How can a small helical protein grip a surface crowded with acidic side chains, yet broken by hydrophobic patches and exposed loop backbone? Covering nonpolar groups is generally favorable, but polar groups stripped of water need new partners. Here a 65-residue minibinder faces that problem on a DUF1963 domain-containing protein from Wohlfahrtiimonas.

Target sequence: MIPKELATLLSHTARRAIALTPTAAQVHHDLYASKIGGVPYFPKDALYPTNDDGVPLALLAQLNLSDIFKDAELLSACEQDAALKHLPKSGMLSFFYDITDDLMGLDLEKTGRGNGSAVHYFTEILPESALTQVPFEALRSHIQDDNADDYGALSIDQAVGLMASIKETLYELESESFGNPEIEAFKTALEAYTESLEDEDEEESVMMAIYDAVDATNYGHAVGGYPNFTQFDPRERAQNQQFLLLQIDSIGDVLIGDCGSIQFFMTMEALEQRDFNHVLYDWACG

Starting binder: RDFIREVKFELKVIFLRLRPEESRELLEEVMEDMDRMYEEGIIDREDYLEFFLYYRGIERRYERR

Modelled complex:
């Protein structure tokens, strides 16, 4: 049971997020659907992302913002939120990763493999005649015909459709606060409360209750709000990458390594400028 | 600097390469080592609690599958 005073302060940390919930829709070939995996929406005139070996990156997810924000209640809720109001409300926002690499493009040692992931924002939704599937077909052939390894979250032939709704998320303990005063107030009160306890079992019980409450709100695929980290927060305060641009979690058929999660983060300044060229990509499993 | 953060980082690197069964076995062994180290006074309460909560977070993710 979370003490009432701590529960109140934790609730003051709440941030809105767009929850992305799996649907049963068959979307693998639907170029305009919001989805995880499948054939990407991609303009002929844009440069398709590849790894350093020239292998096309796979679609992790695409969000059809023009379609998502036809929901007037969702749009209104996002416009009221200090962070989500800056998220574009039209176009296609797409996330790519290297399914042929056993680290899925993650650069643990800064080896210069900076092309292991990519984010593309297409401001206009184009008709099918302006799109290409050539890079996807090349990747699929590489996996299926040339027997390359596939480490992706779904098989190349699978996709999961996404439906958007609003939710609230709560501050995740041990994560970077970036000096947020509501978070710091909660952390200060929590520290004082647990220091007042003599019983280690009671301390553990309170901390577990907080972690359980936060996990219940932060688990799942999402845009904005607080992340649900598998291992630890990869962010550094000085980099100021506060905004959770996308979280993809291990749910249903989507499996990120050993039940892990993927996150993309960016600064609020970059989001306000719609500059998706400086996004932190990270994932972990366990 | 932070012992528990270093252990967590080492586990992240290892888990990216292991199969699920191997990762779970390693995590259980490390949690048992943390219990022992705390009982013997090698790590303090703050470090032990930090790792315990980390361990429970990973366990929760497995239980959801």
């Amino acid at each position: 049971m979370i003490p009432k005073e701590l529960a109140t302060l934790l609730s003051h940390t709440a941030r809105r997020a767009i929850a992305l919930t799996p649907t049963a829709a068959q979307v693998h070939h639907d170029l305009y659907a919001s989805k995880i995996g499948g054939v990407p929406y991609f303009p002929k005139d844009a440069l398709y992302p590849t790894n350093d070996d020239g292998v096309p990156l796979a679609l992790l997810a695409q969000l059809n913002l023009s379609d998502i924000f036809k929901d007037a209640e969702l749009l209104s809720a996002c416009e009221q939120d200090a962070a989500l109001k800056h998220l574009p409300k039209s176009g296609m926002l797409s996330f790519f990763y290297d399914i042929t690499d056993d680290l899925m493009g993650l650069d643990l040692e800064k080896t210069g493999r900076g092309n292991g992931s990519a984010v593309h924002y297409f401001t206009e939704i184009l008709p099918e005649s302006a799109l290409t599937q050539v890079p996807f077909e090349a990747l699929r052939s590489h996996i299926q015909d040339d027997n390359a390894d596939d480490y992706g979250a779904l098989s190349i032939d699978q996709a999961v459709g996404l439906m958007a709704s609003i939710k609230e998320t709560l501050y995740e303990l041990e994560s970077e606060s970036f000096g947020n005063p509501e978070i710091e107030a909660f952390k200060t009160a929590l520290e004082a409360y647990t220091e007042s306890l003599e019983d280690e079992d009671e301390e553990e019980s309170v901390m577990m209750a907080i972690y359980d409450a936060v996990d219940a709100t932060n688990y799942g695929h999402a845009v904005g709000g607080y992340p649900n980290f598998t291992q630890f927060d990869p962010r550094e305060r000085a980099q100021n990458q506060q905004f959770l641009l996308l979280q993809i979690d291990s749910i249903g058929d989507v499996l990120i390594g050993d039940c892990g999660s993927i996150q993309f983060f960016m600064t609020m300044e970059a989001l306000e400028q719609r500059d998706f060229n400086h996004v932190l990509y990270d994932w972990a499993c366990g | 600097r932070d012992f528990i953060r270093e252990v967590k980082f080492e586990l992240k690197v290892i888990f990216l390469r292991l199969r699920p069964e191997e990762s779970r076995e390693l995590l259980e062994e490390v949690m048992e080592d943390m219990d022992r180290m705390y009982e013997e006074g090698i790590i303090d309460r703050e470090d032990y609690l930090e790792f315990f909560l980390y361990y429970r977070g990973i366990e929760r993710r497995y239980e959801r599958r």

All structures and outcomes here are computed, not measured. Each design mutates the parent sequence, meaning the best binder so far, and its mutations carry forward only where stated.

## Design 1: position 61

Binder R61 pairs with target D249 and hydrogen-bonds to T230 and the backbone of C259 and G260. What does R61->L do?

Prediction: Computed binding is about the same. Leucine keeps only the packing against target T230, and the contacts do not explain why losing the polar bonds costs so little.

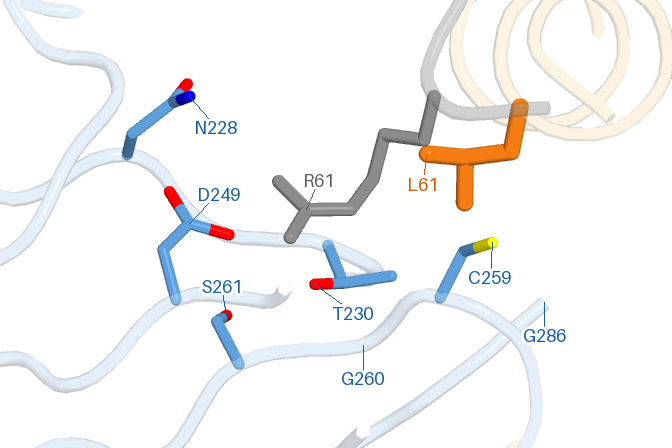
R61->L near target T230, D249 and C259, with the old side chain gray, the new one orange and target residues blue. Dashes in these pictures mark polar contacts in a single prediction; some don't hold up in repeat predictions, and the text doesn't count them.

## Design 2: position 56

Binder R56 rests against target M208. How does R56->Y fare?

Prediction: The modelled interaction gets far stronger, and Y56 enters the parent sequence. Tyrosine lies against target M208, Y211 and D212 and hydrogen-bonds to D212. A ring with a polar tip probably suits this partly hydrophobic, partly acidic helix.

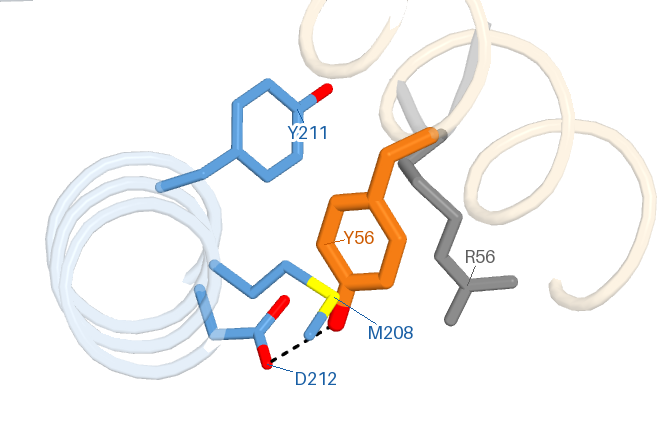
R56->Y beside target M208, Y211 and D212.

## Design 3: position 54

What follows from Y54->E, which replaces a tyrosine that touches and hydrogen-bonds to target Q231?

Prediction: There is little change in predicted affinity. Glutamate hardly reaches Q231, suggesting that the tyrosine's bond is dispensable.

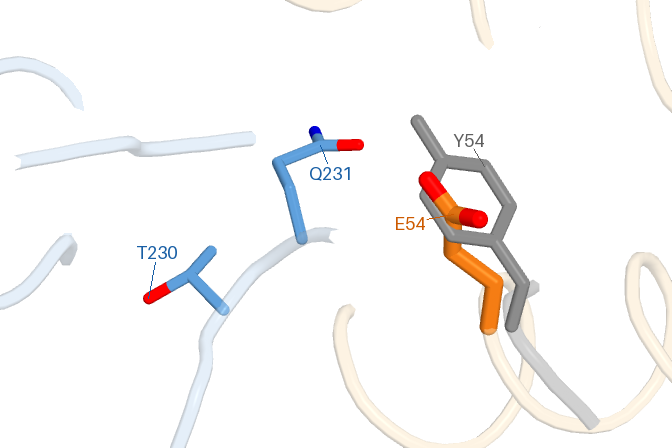
Y54->E beside target T230 and Q231.

## Design 4: positions 16 and 49

Binder L16 touches target L103, L108 and W283, while binder L49 meets target E203, E204 and M207. What if L16->I and L49->R come together?

Prediction: Computed binding goes down. Isoleucine loses target L108. The new arginine pairs with target E203, but binder R45 loses its salt bridges to target E200 and E204. Either mutation could be responsible.

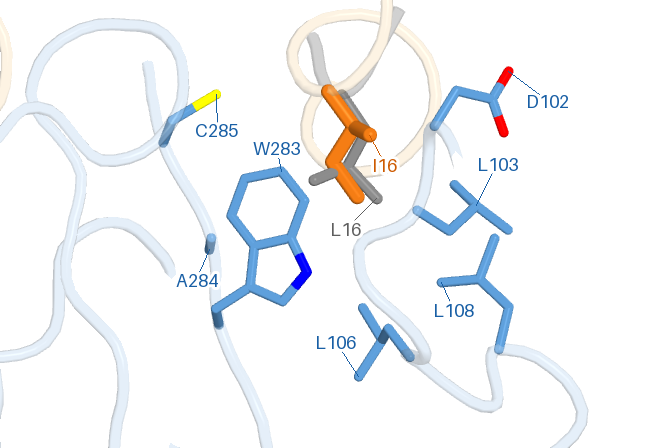
L16->I among target L103, L108 and W283.

## Design 5: position 60

Binder R60 leans on target Y211 and forms a salt bridge with D212. How does R60->F compare?

Prediction: The predicted affinity is lower. Phenylalanine touches target Y211 and D215 but cannot pair with an acid, so the lost charge is a likely cause.

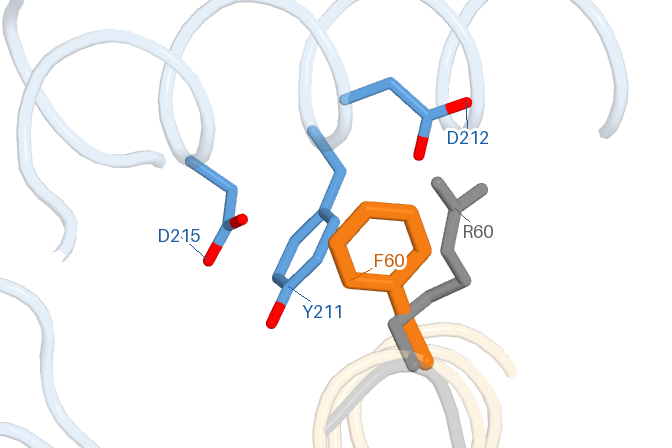
R60->F near target Y211, D212 and D215.

## Design 6: positions 17 and 53

Binder R17 pairs with target D102 and touches L103; binder L53 sits against target L173, M207 and Y211. What do R17->E and L53->Y do together?

Prediction: The modelled interaction gets far weaker. Glutamate finds no steady partner, and tyrosine trades target L173 for E204. Charge repulsion at 17, excess bulk at 53, or both may be to blame.

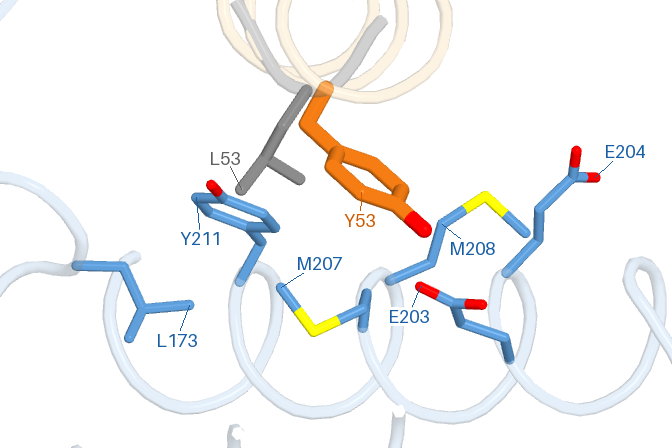
L53->Y among target L173, E204, M207 and Y211.

## Design 7: position 12

Binder K12 lies along target Q231, F232 and A284 and pairs with D282. Does K12->R change anything?

Prediction: Computed binding holds roughly level. Arginine keeps the salt bridge, loses target A284 and hydrogen-bonds to the backbone of W283. Either long, positive side chain seems to serve.

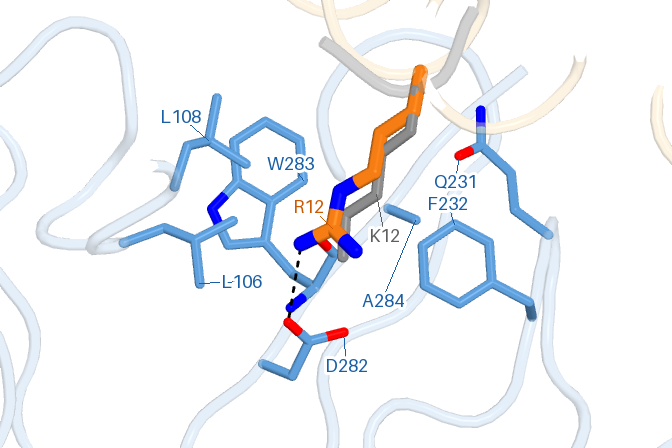
K12->R near target F232, D282 and W283.

## Design 8: position 57

Binder G57 only grazes target Y211. What comes of G57->R?

Prediction: The predicted affinity is higher, and the parent sequence takes on R57. Arginine pairs with target E172, hydrogen-bonds to the backbone of L173 and F229, and lies against Y211 and Q231. It appears to fill vacant space while satisfying the polar groups around it.

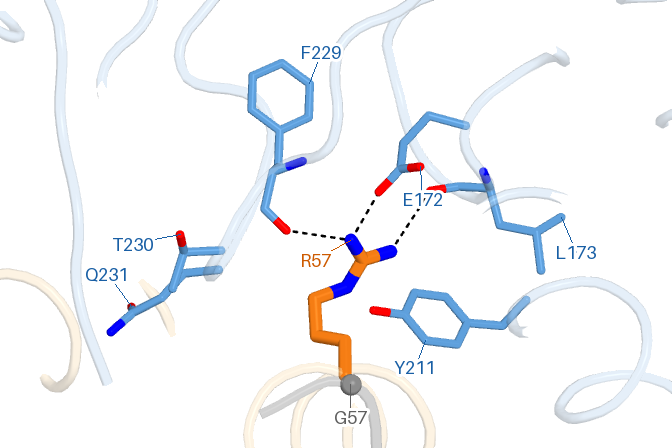
G57->R among target E172, L173, Y211 and F229.

## Design 9: positions 8 and 53

Binder K8 touches target F232, and binder L53 touches target M207. How do K8->F and L53->F fare together?

Prediction: Computed binding goes down sharply. Binder F8 still meets target F232, while binder F53 spreads over target E204, M207 and Y211. Binder Y38 and R45 lose some contact with that target helix, perhaps through crowding, though this design cannot separate the mutations.

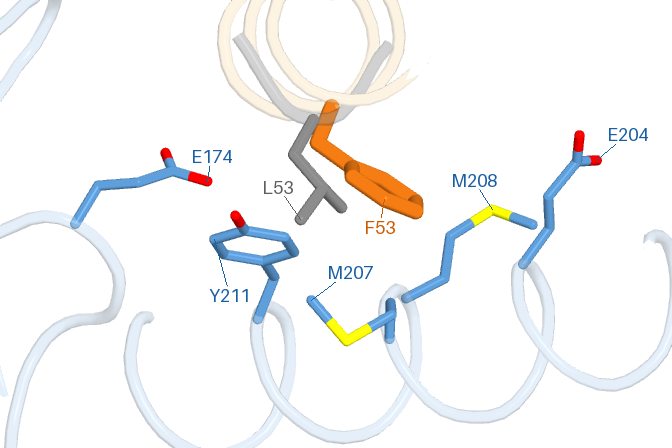
L53->F beside target E204, M207 and Y211.

## Design 10: position 64

Binder R64 pairs with target D215 and D249, hydrogen-bonds to N228 and touches Y219. What does R64->F do?

Prediction: The modelled interaction gets weaker. The ring rests on target D215 and Y219 without arginine's polar bonds, which probably accounts for the decline. Binder K12 also loses contacts, including its salt bridge.

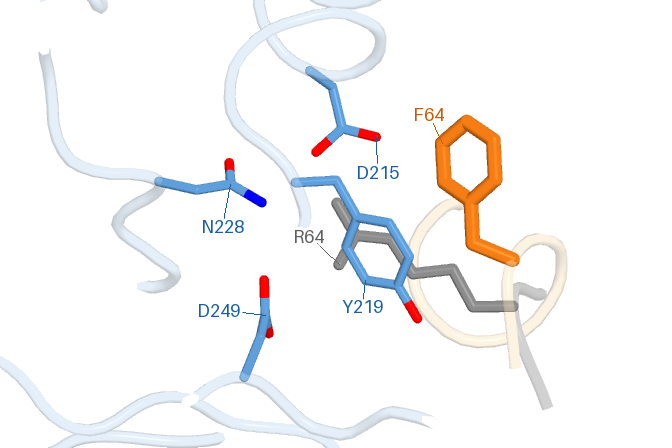
R64->F near target D215, Y219, N228 and D249.

## Design 11: position 45

Binder R45 forms salt bridges with target E200, E203 and E204. What happens with R45->A?

Prediction: The predicted affinity is essentially unchanged. Alanine scarcely reaches target E200, so those bridges seem to add little, perhaps because water competes for them. Binder K12 loses the same contacts as in design 10, suggesting that they did not drive that result.

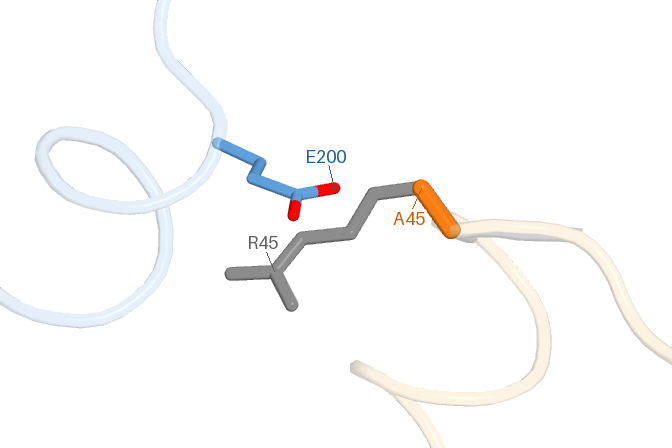
R45->A near target E200, with the old binder laid onto the new pose.

## Design 12: position 57

Binder R57 bonds to target E172 and the backbone of L173 and F229. How does R57->L compare?

Prediction: Computed binding goes down steeply. Leucine makes only glancing contact with E172. As with glycine, it lacks the reach and charged tip that this site appears to reward.

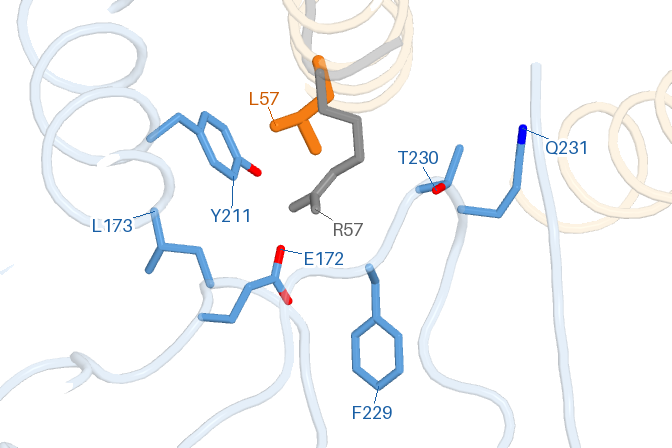
R57->L among target E172, L173 and F229.

## Design 13: positions 16 and 23

Binder L16 now touches target L103 and W283, while binder S23 just brushes target G286. What do L16->P and S23->A bring?

Prediction: The modelled interaction gets stronger, and both mutations join the parent sequence. Proline keeps leucine's partners and adds target C285, which binder F15 now touches too; alanine stays peripheral. Proline often disrupts helices but may fit near this helix's end. Neither mutation can be credited alone.

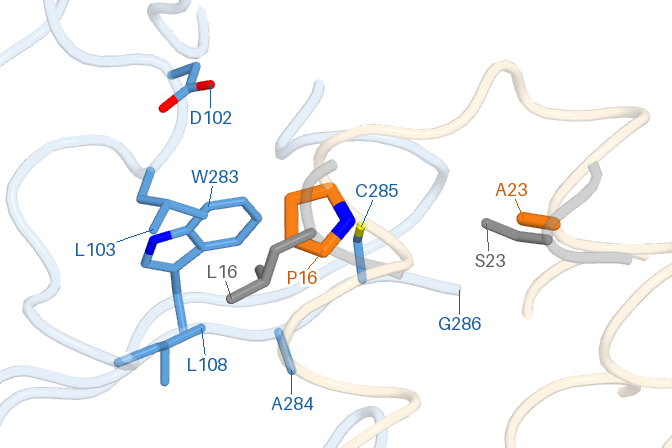
L16->P and S23->A with target L103, W283, C285 and G286.

## Design 14: position 61

Binder R61 now pairs with target D249 and hydrogen-bonds to N228, T230, C259 and G260. What is the effect of R61->M?

Prediction: The predicted affinity is lower. Methionine retains only packing against target T230. Leucine shed similar bonds without penalty in design 1, so their value may depend on the surrounding interface, which now includes binder R57.

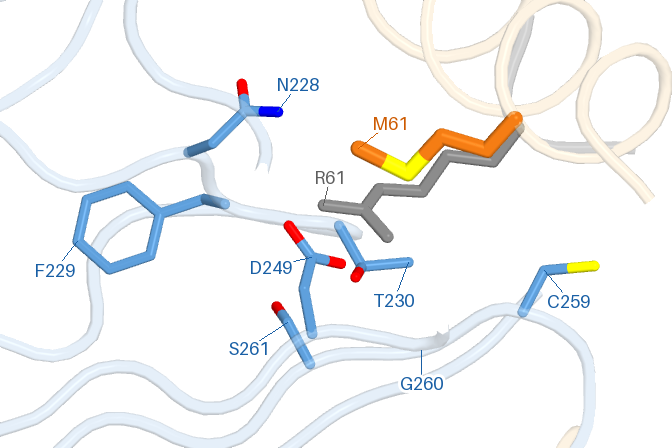
R61->M near target N228, T230 and D249.

## Design 15: position 53

Binder L53 sits against target M207 and Y211. What does L53->F do by itself?

Prediction: A far weaker modelled interaction results. The ring adds target E204, but binder Y56 loses target Y211, and binder R57 loses target L173 and Q231. Aromatic bulk here probably unsettles its neighbors, consistent with designs 6 and 9.

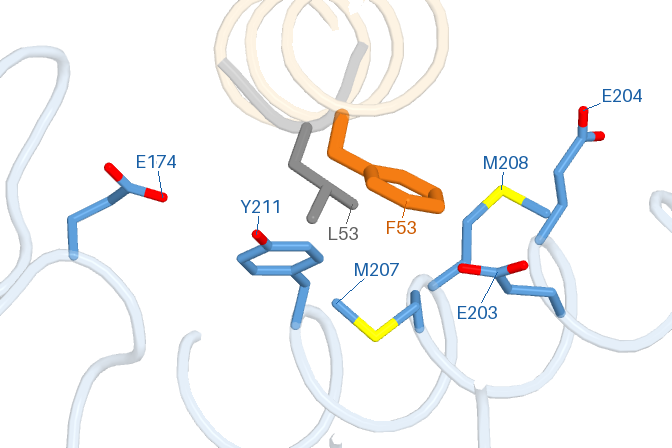
L53->F among target E204, M207, M208 and Y211.

## Design 16: position 11

Binder L11 has only marginal contact with target Q231. How does L11->H fare?

Prediction: Computed binding goes down a long way. Histidine is equally peripheral, so direct contacts do not explain this. Binder K12, Y54 and R57 each lose an interaction with target Q231, hinting that leucine helps position the binder's helices.

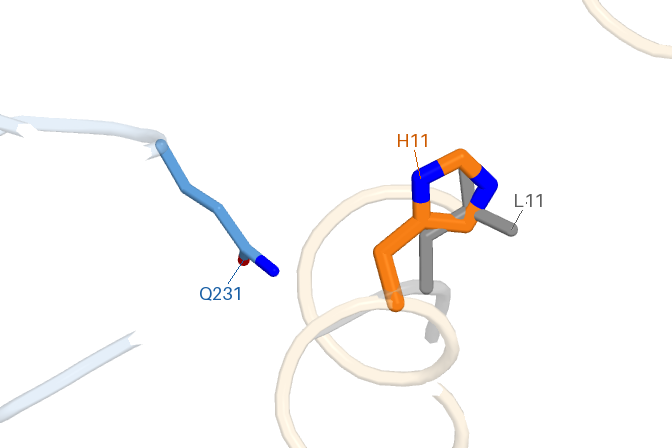
L11->H near target Q231.

## Design 17: positions 12 and 24

Binder K12 pairs with target D282 and touches L108, Q231, F232 and A284; binder R24 hardly meets target D258. What follows from K12->G with R24->H?

Prediction: The predicted affinity is much lower. Glycine gives up nearly all of lysine's contacts, while histidine remains at the fringe. Losing lysine is the likelier cause, although the pairing leaves that unproven.

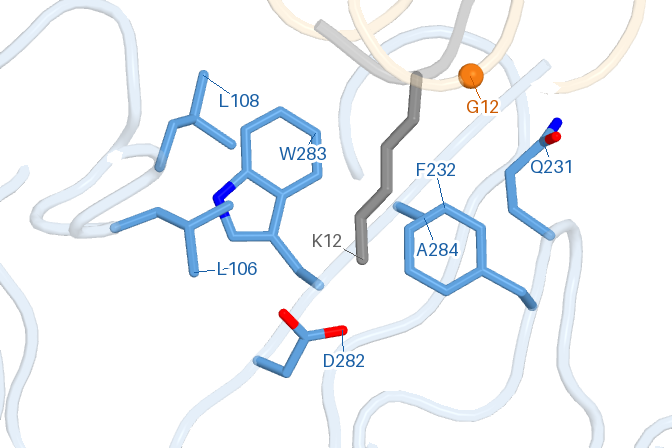
K12->G near target L108, Q231, F232 and D282.

## What does this target want from a binder?

Design 13 ranks best, carrying R56->Y, G57->R, L16->P and S23->A. Its predicted affinity is far higher than the starting binder's, and its interface is modelled with confidence.

Best sequence: RDFIREVKFELKVIFPRLRPEEARELLEEVMEDMDRMYEEGIIDREDYLEFFLYYYRIERRYERR

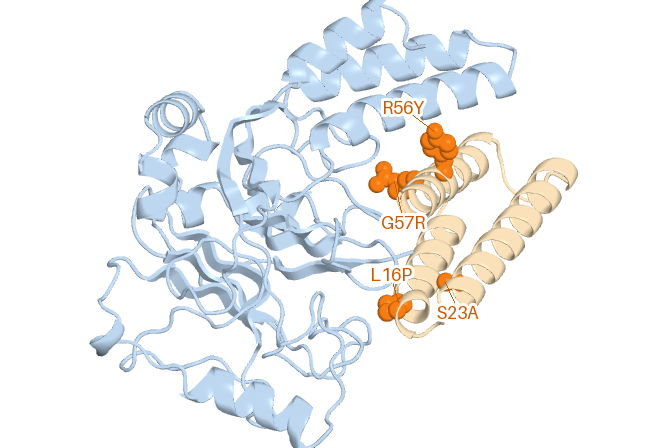
The whole complex, with the target pale blue, the binder pale orange and side chains that differ from the start as orange spheres.

The predictions favor an interface centered on the binder's third helix: leucine at 53 against target M207, tyrosine at 56 across target M208, Y211 and D212, and arginine at 57 reaching target E172 and nearby backbone. They also favor arginines facing target aspartates at 60, 64 and, in the best design, 61. On the binder's first helix, they support leucine at 11, probably a long positive side chain at 12, and proline at 16 when accompanied by alanine at 23 in the next helix.

The models argue against aromatic rings at binder position 53, histidine at 11 and hydrophobic replacements for those arginines. Binder positions 45 and 54 tolerate the mutations tried, so a salt bridge or hydrogen bond in a model does not always add to computed binding.